# Side-chain replacements in a minibinder against a Pseudomarimonas arenosa ACT domain-containing protein

The binder covers a mostly helical surface near the C-terminus of an ACT domain-containing protein from Pseudomarimonas arenosa, where alanines and other nonpolar residues lie among charged side chains. All structures and effects described here are predictions from a structural model, plausible but not checked by experiment.

Target sequence: MLQALNPRLHPGCYVYACLTPEQAEQAGQHYQPLASFRETEAVTWIVPRTDAERHRWRAEFPCAWIQLDVHSALHAVGLTAAIATALAEHKLSCNIVAAYHHDHLFVPEEQAQQALRILKALQASQRAID

Starting binder: GIDLEELISDKDGNVILLPVIKGGKLIRRFFIQAKKLSDKERVEIYDKIKKKYGKDAEFFAFSEKKDEFIRVKNKEEMLKVLNQ

Predicted complex (target, then binder):
Amino acid sequence: MLQALNPRLHPGCYVYACLTPEQAEQAGQHYQPLASFRETEAVTWIVPRTDAERHRWRAEFPCAWIQLDVHSALHAVGLTAAIATALAEHKLSCNIVAAYHHDHLFVPEEQAQQALRILKALQASQRAID
Amino acid sequence: GIDLEELISDKDGNVILLPVIKGGKLIRRFFIQAKKLSDKERVEIYDKIKKKYGKDAEFFAFSEKKDEFIRVKNKEEMLKVLNQ
């Protein structure tokens, strides 16, 4: 699985927006976030920073979106731990969203290139079998 | 001279270190990109790592052409890959 990470950095900056259920319902009639997670306190949307600014949504965590090629992280053992460990060894945070087809990583905007290179290094390290 | 610890911890990722266990032994894998550094500086980095860790260090160099790290056997190969 790590041999097939193939990380891809999407352009632009994203944020974690915090919407009330009522805000999410109303905005959702005409807007589709990149990701949505409903919690007791509120609904979390991951959206482009410019969209959150335009709609004046409460938002934090300016971040970059890195997509991974690996599938079925829902069944994988150790994949998330390996990624998180490699990033943590270099003092980077790790926010993984396991979607149906791919895993996705959201890292602080200023750490995007470093995270991308660490993931590429991790992939190359796993491919180097002697 | 080159400060290896600063290069490993800088945001540009000039040197990335990932340890692995290989045959029960700890091997340190060094992933070199150092794109804004001269070939002389890149060789200095390689030589410092090799002096400190010897055969327990393995080296990879970033290929811009392939957009990936490539395993390299020596500093001449490292420079070839880094300058692709």

Each step alters the reference, the best design so far. The binder has 84 residues, and every residue named with a higher number belongs to the target.

## p.Phe62Trp

With p.Phe62Trp, the design is expected to be a stronger binder and becomes the reference. On the binder's third strand, tryptophan lies against target Arg117 and Lys120, as phenylalanine did. Its broader ring probably covers their long side chains better.

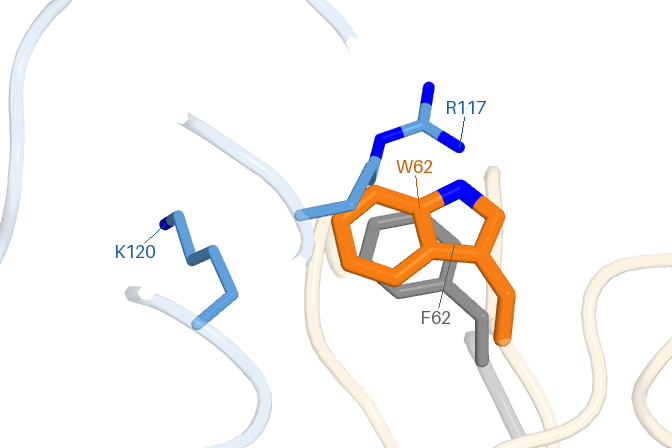
Close-up of p.Phe62Trp beside target Arg117 and Lys120, with the old side chain gray, the new one orange and target residues blue. These views use one predicted model apiece and draw its polar contacts as dashes; only those that persist from model to model count as bonds in the text.

## p.Arg29Leu and p.Trp62Tyr

Combining p.Arg29Leu and p.Trp62Tyr is expected to give a much weaker binder, so the reference stays. Leucine cannot make the hydrogen bonds that second-strand Arg29 forms with target Ser125, and tyrosine offers Arg117 and Lys120 a smaller ring. The model finds no reliable placement, and either change could be responsible.

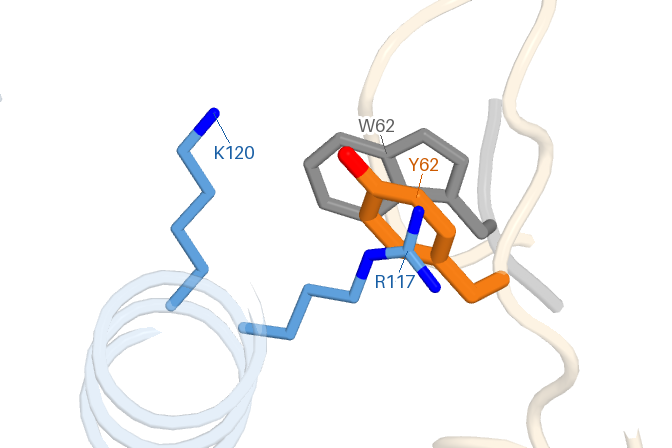
Close-up of p.Trp62Tyr with target Arg117 and Lys120.

## p.Arg29Leu and p.Gln33Asn

The variant with p.Arg29Leu and p.Gln33Asn is expected to be a far weaker binder and is dropped. Its position on the target is uncertain. Asparagine shortens a loop side chain that hydrogen-bonds to target Arg117. Arg29's removal, shared with the previous step, is the likelier cause, though it is not isolated.

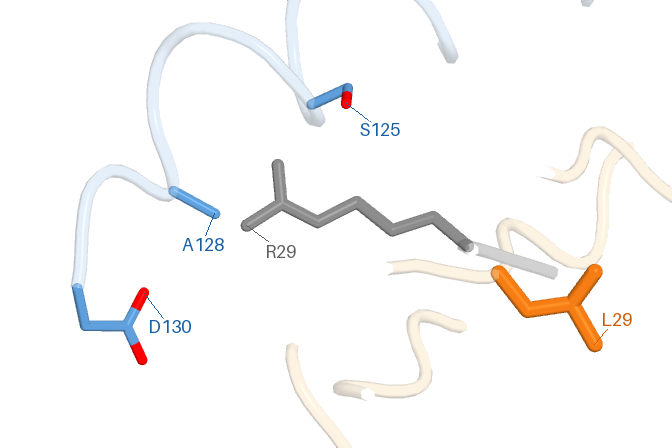
Close-up of p.Arg29Leu, overlaid on the earlier design's pose, with target Ser125, Ala128 and Asp130.

## p.Leu18His and p.Phe69Tyr

A weaker binder is expected from p.Leu18His with p.Phe69Tyr, and neither is kept. First-strand Leu18 rests on target Ala121 and Leu122, whereas the more polar histidine only grazes the surface. Fourth-strand Tyr69 keeps Lys120 and Ala121 and adds Arg117. Binder Ser9 gains hydrogen bonds to His90 and Gln114, while Gln33 loses its bond to Arg117. Lost nonpolar packing may outweigh the gains.

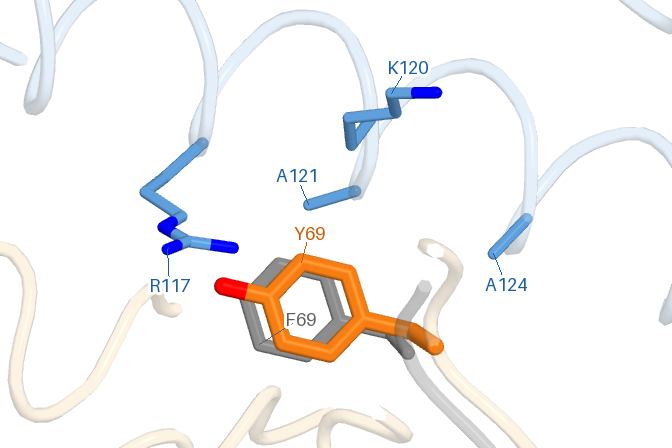
Close-up of p.Phe69Tyr with target Arg117, Lys120, Ala121 and Ala124.

## p.Ile16Leu and p.Asp67Ser

Together, p.Ile16Leu and p.Asp67Ser are expected to make a much weaker binder and are discarded. First-strand Ile16 touches target His90, Arg117, Ile118 and Ala121; leucine, branching farther out, retains only Arg117 and Ile118. On the fourth strand, serine preserves the backbone hydrogen bond to Lys120 but loses the salt bridge. Binder Trp62 also leaves Arg117, and a new backbone bond from Asp12 to that residue apparently cannot compensate.

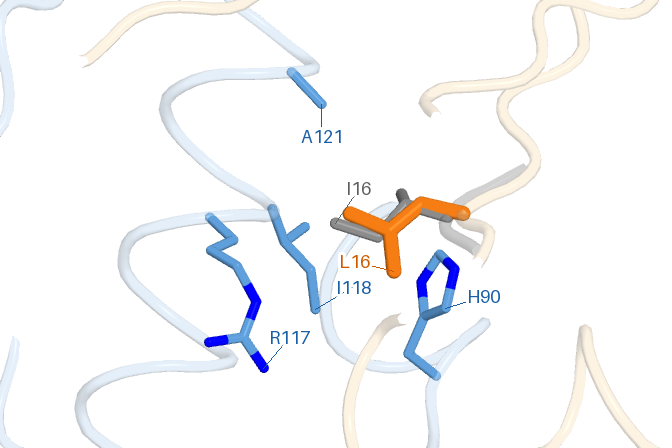
Close-up of p.Ile16Leu with target His90, Arg117, Ile118 and Ala121.

## p.Ile8Val and p.Glu68Tyr

After p.Ile8Val and p.Glu68Tyr, predicted binding is about the same, and the reference stands. Either residue at position 8, in the first helix, only brushes target His90. Fourth-strand Tyr68 trades a marginal contact with Arg127 for packing on Ala124 and a hydrogen bond to its backbone, without evident net benefit.

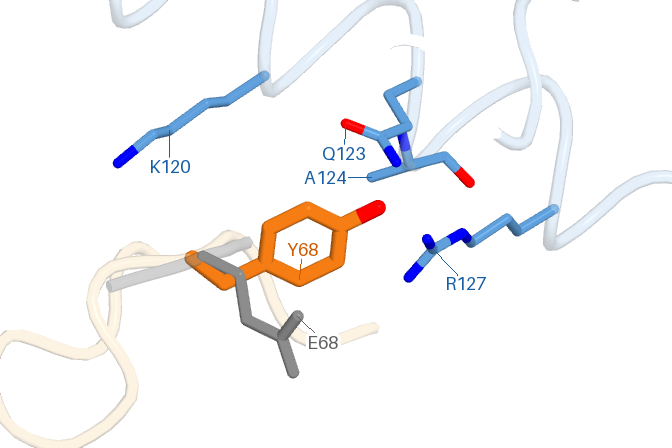
Close-up of p.Glu68Tyr with target Lys120, Gln123, Ala124 and Arg127.

## p.Trp62Val and p.Phe69Tyr

The design carrying p.Trp62Val and p.Phe69Tyr is expected to be a weaker binder and is set aside. Valine seems too short to reach target Arg117 and Lys120, and binder Asp67 loses its backbone bond to Lys120. Tyr69 retains phenylalanine's contacts, which points toward position 62, although a cost from the added hydroxyl remains possible.

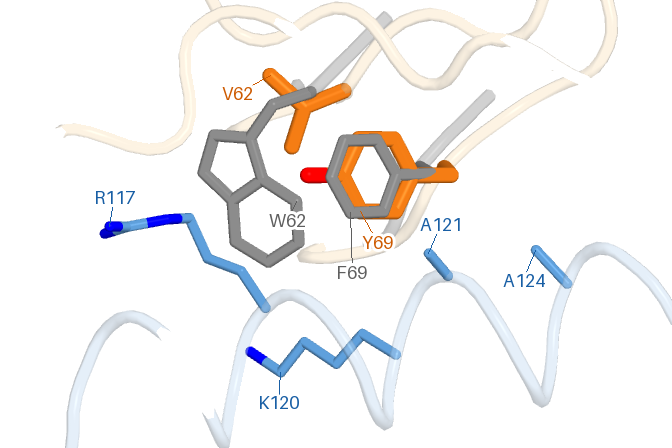
Close-up of p.Phe69Tyr and p.Trp62Val with target Arg117, Lys120, Ala121 and Ala124.

## p.Val20Phe

On its own, p.Val20Phe leaves expected binding essentially unchanged and is not adopted. First-strand Val20 skims target Ser125, and the larger ring merely skims Ser125 and Asp130.

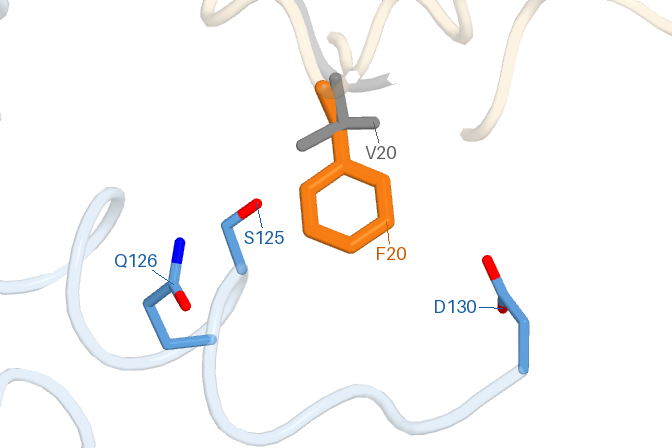
Close-up of p.Val20Phe with target Ser125, Gln126 and Asp130.

## p.Asp67Asn and p.Arg71Asn

Introducing p.Asp67Asn and p.Arg71Asn is expected to yield a weaker binder, so the reference holds. These neutral amides remove the fourth strand's salt bridges to target Lys120 and Asp130. Asn67 keeps the backbone hydrogen bond, while Asn71 has no lasting contact. Charge pairing appears useful here, though the two losses cannot be separated.

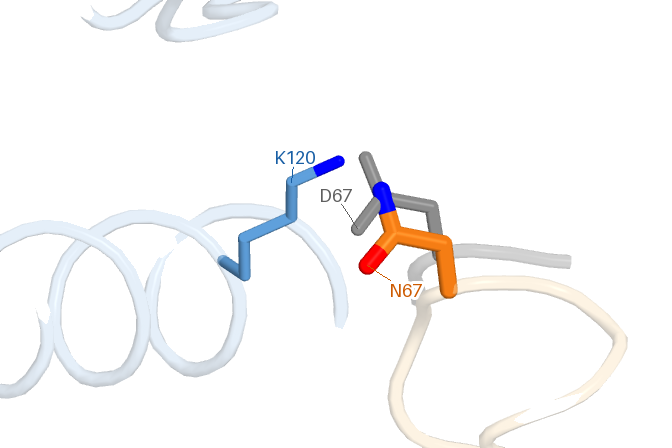
Close-up of p.Asp67Asn with target Lys120.

## p.Leu17Glu and p.Val20Phe

Pairing p.Leu17Glu with p.Val20Phe is expected to produce a stronger binder, which becomes the reference. First-strand Glu17 keeps leucine's backbone hydrogen bond to target His90. Phe20 now rests on Ile129, and binder Lys22 packs against Asp130. Since Phe20 alone made no clear difference, the gain probably needs Glu17, alone or in combination, but its contacts do not show why.

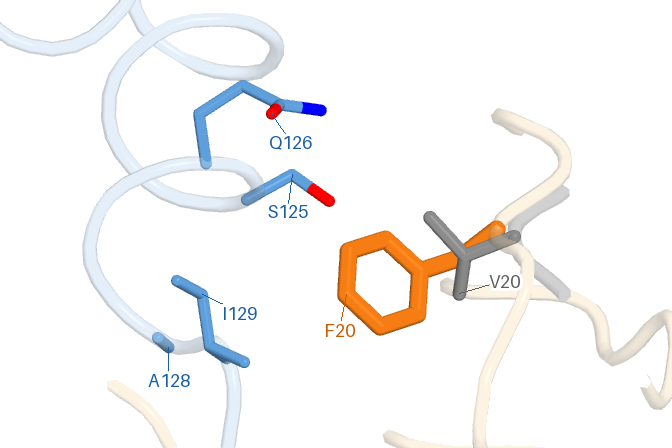
Close-up of p.Val20Phe with target Ser125, Gln126, Ala128 and Ile129.

## p.Arg29Val and p.Phe31Thr

With p.Arg29Val and p.Phe31Thr, a far weaker binder is expected, and both are rejected. Arg29 hydrogen-bonds to target Ser125 and the Ala128 backbone, while its strand neighbor Phe31 covers Ala121 and Ser125. The short substitutes probably cannot do either job, and no dependable complex emerges.

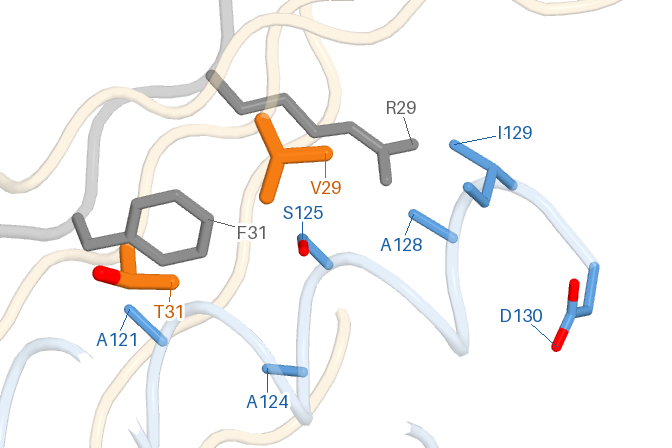
Close-up of p.Arg29Val and p.Phe31Thr with target Ala121, Ser125 and Ala128.

## p.Phe60Tyr and p.Phe69Val

Applying p.Phe60Tyr and p.Phe69Val is expected to leave a much weaker binder, and the reference remains. Third-strand Phe60 covers target Ala124 and Ala128; Phe69 covers Lys120 and Ala121. A hydroxyl may be unwelcome against alanines, or valine may leave a gap. Without a trustworthy binding geometry, neither explanation is settled.

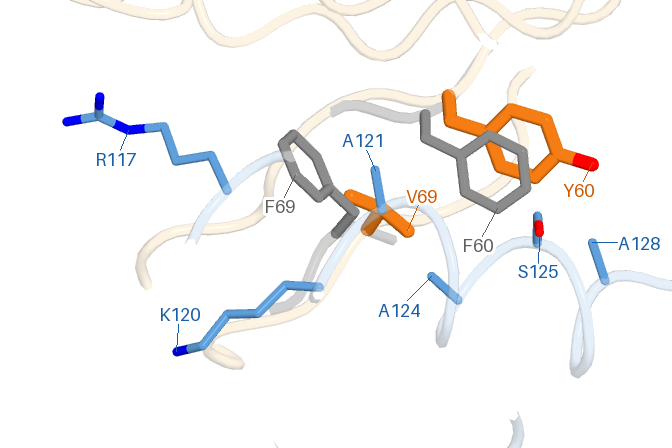
Close-up of p.Phe69Val and p.Phe60Tyr with target Lys120, Ala121, Ala124 and Ala128.

## p.Phe31Leu

The single replacement p.Phe31Leu is expected to make a far weaker binder and is not retained. The model cannot place this variant with confidence. Leucine is still nonpolar, so the small target residues Ala121 and Ser125 seem to need the size and flat face of a ring.

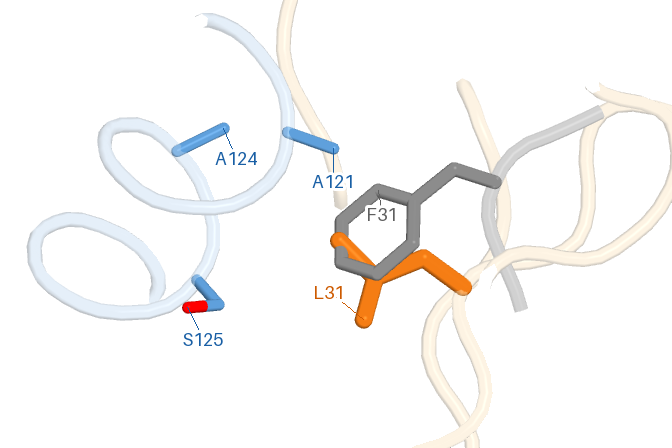
Close-up of p.Phe31Leu with target Ala121, Ala124 and Ser125.

## p.Lys11His and p.Gln33Ala

A stronger binder is expected from p.Lys11His with p.Gln33Ala, and both enter the reference. Loop residue Lys11 hardly reaches target Gln114. Histidine packs on Glu110 and Gln111, hydrogen-bonds to the Glu110 backbone, and pairs backbone to backbone with Gln114. Ala33 still touches Arg117 but gives up the hydrogen bond. Binder Ile8 and Ile16 gain contacts with His90, and Glu68 forms a salt bridge with Arg127. Better loop anchoring is a plausible cause, though neither replacement is tested alone.

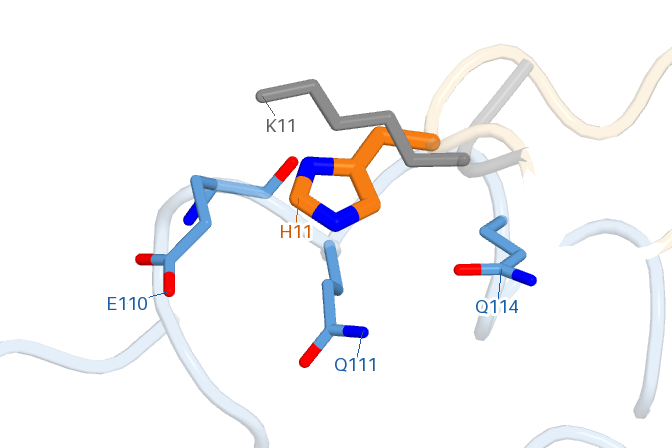
Close-up of p.Lys11His with target Glu110, Gln111 and Gln114.

## p.His11Tyr

For p.His11Tyr, expected binding is about equal, and histidine stays. Tyrosine loses the hydrogen bond to target Glu110 but keeps the packing and the Gln114 backbone pairing, suggesting that the lost bond is dispensable.

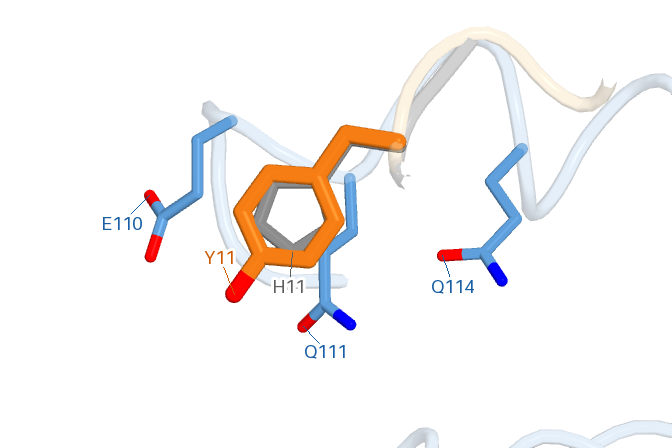
Close-up of p.His11Tyr with target Glu110, Gln111 and Gln114.

## p.Ile16Gln and p.Arg71Lys

The combination of p.Ile16Gln and p.Arg71Lys is expected to be a much weaker binder and is left out. Polar glutamine keeps target His90 and Ile118 but loses Arg117 and Ala121. Lysine, despite its charge, loses the Asp130 salt bridge and only grazes Ala128. Binder Ile8 loses its backbone bond to His90, and His11 swaps its backbone pairing with Gln114 for another hydrogen bond. Both replacements may contribute.

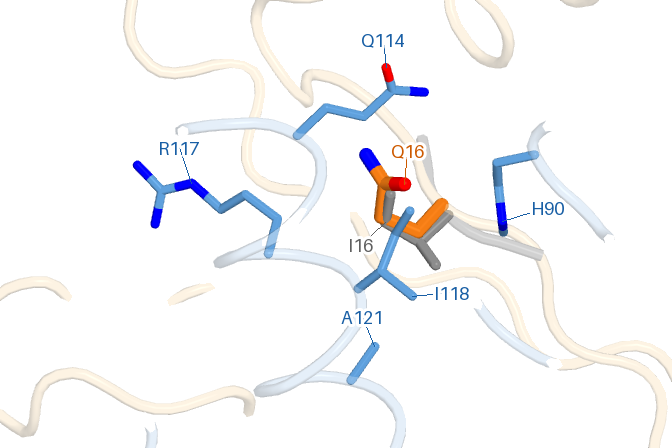
Close-up of p.Ile16Gln with target His90, Arg117, Ile118 and Ala121.

## The resulting design

The best design carries p.Lys11His, p.Leu17Glu, p.Val20Phe, p.Gln33Ala and p.Phe62Trp. It is expected to be a far stronger binder than the starting design, and its interface is modelled with confidence.

Final binder: GIDLEELISDHDGNVIELPFIKGGKLIRRFFIAAKKLSDKERVEIYDKIKKKYGKDAEFFAWSEKKDEFIRVKNKEEMLKVLNQ

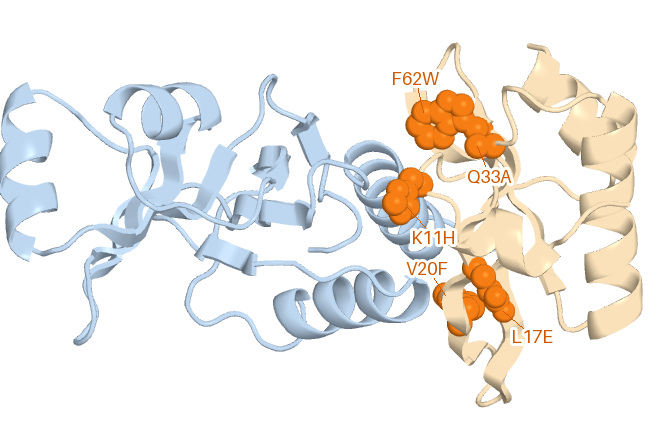
The whole final complex, with the target pale blue, the binder pale orange and side chains that differ from the start as orange spheres.

## What the target wants

The predictions favor broad aromatic side chains along the target helix from Arg117 to Ala128. The clearest cases are binder Phe31 over Ala121 and Ser125, and Trp62 over Arg117 and Lys120. Support for Phe60, Phe69 and the nonpolar packing of Ile16 and Leu18 comes from paired replacements.

Around this core, the model favors Arg29 hydrogen-bonding to Ser125, Asp67 pairing with Lys120, and Arg71 pairing with Asp130. Histidine or tyrosine suits position 11, alongside Ala33, and Glu17 is favored in company with Phe20.

The changes to avoid, on these predictions, are shrinking the central rings, making positions 16 and 18 polar, and removing Arg29 or the salt bridges. Even conservative swaps, such as leucine for Phe31, deserve caution.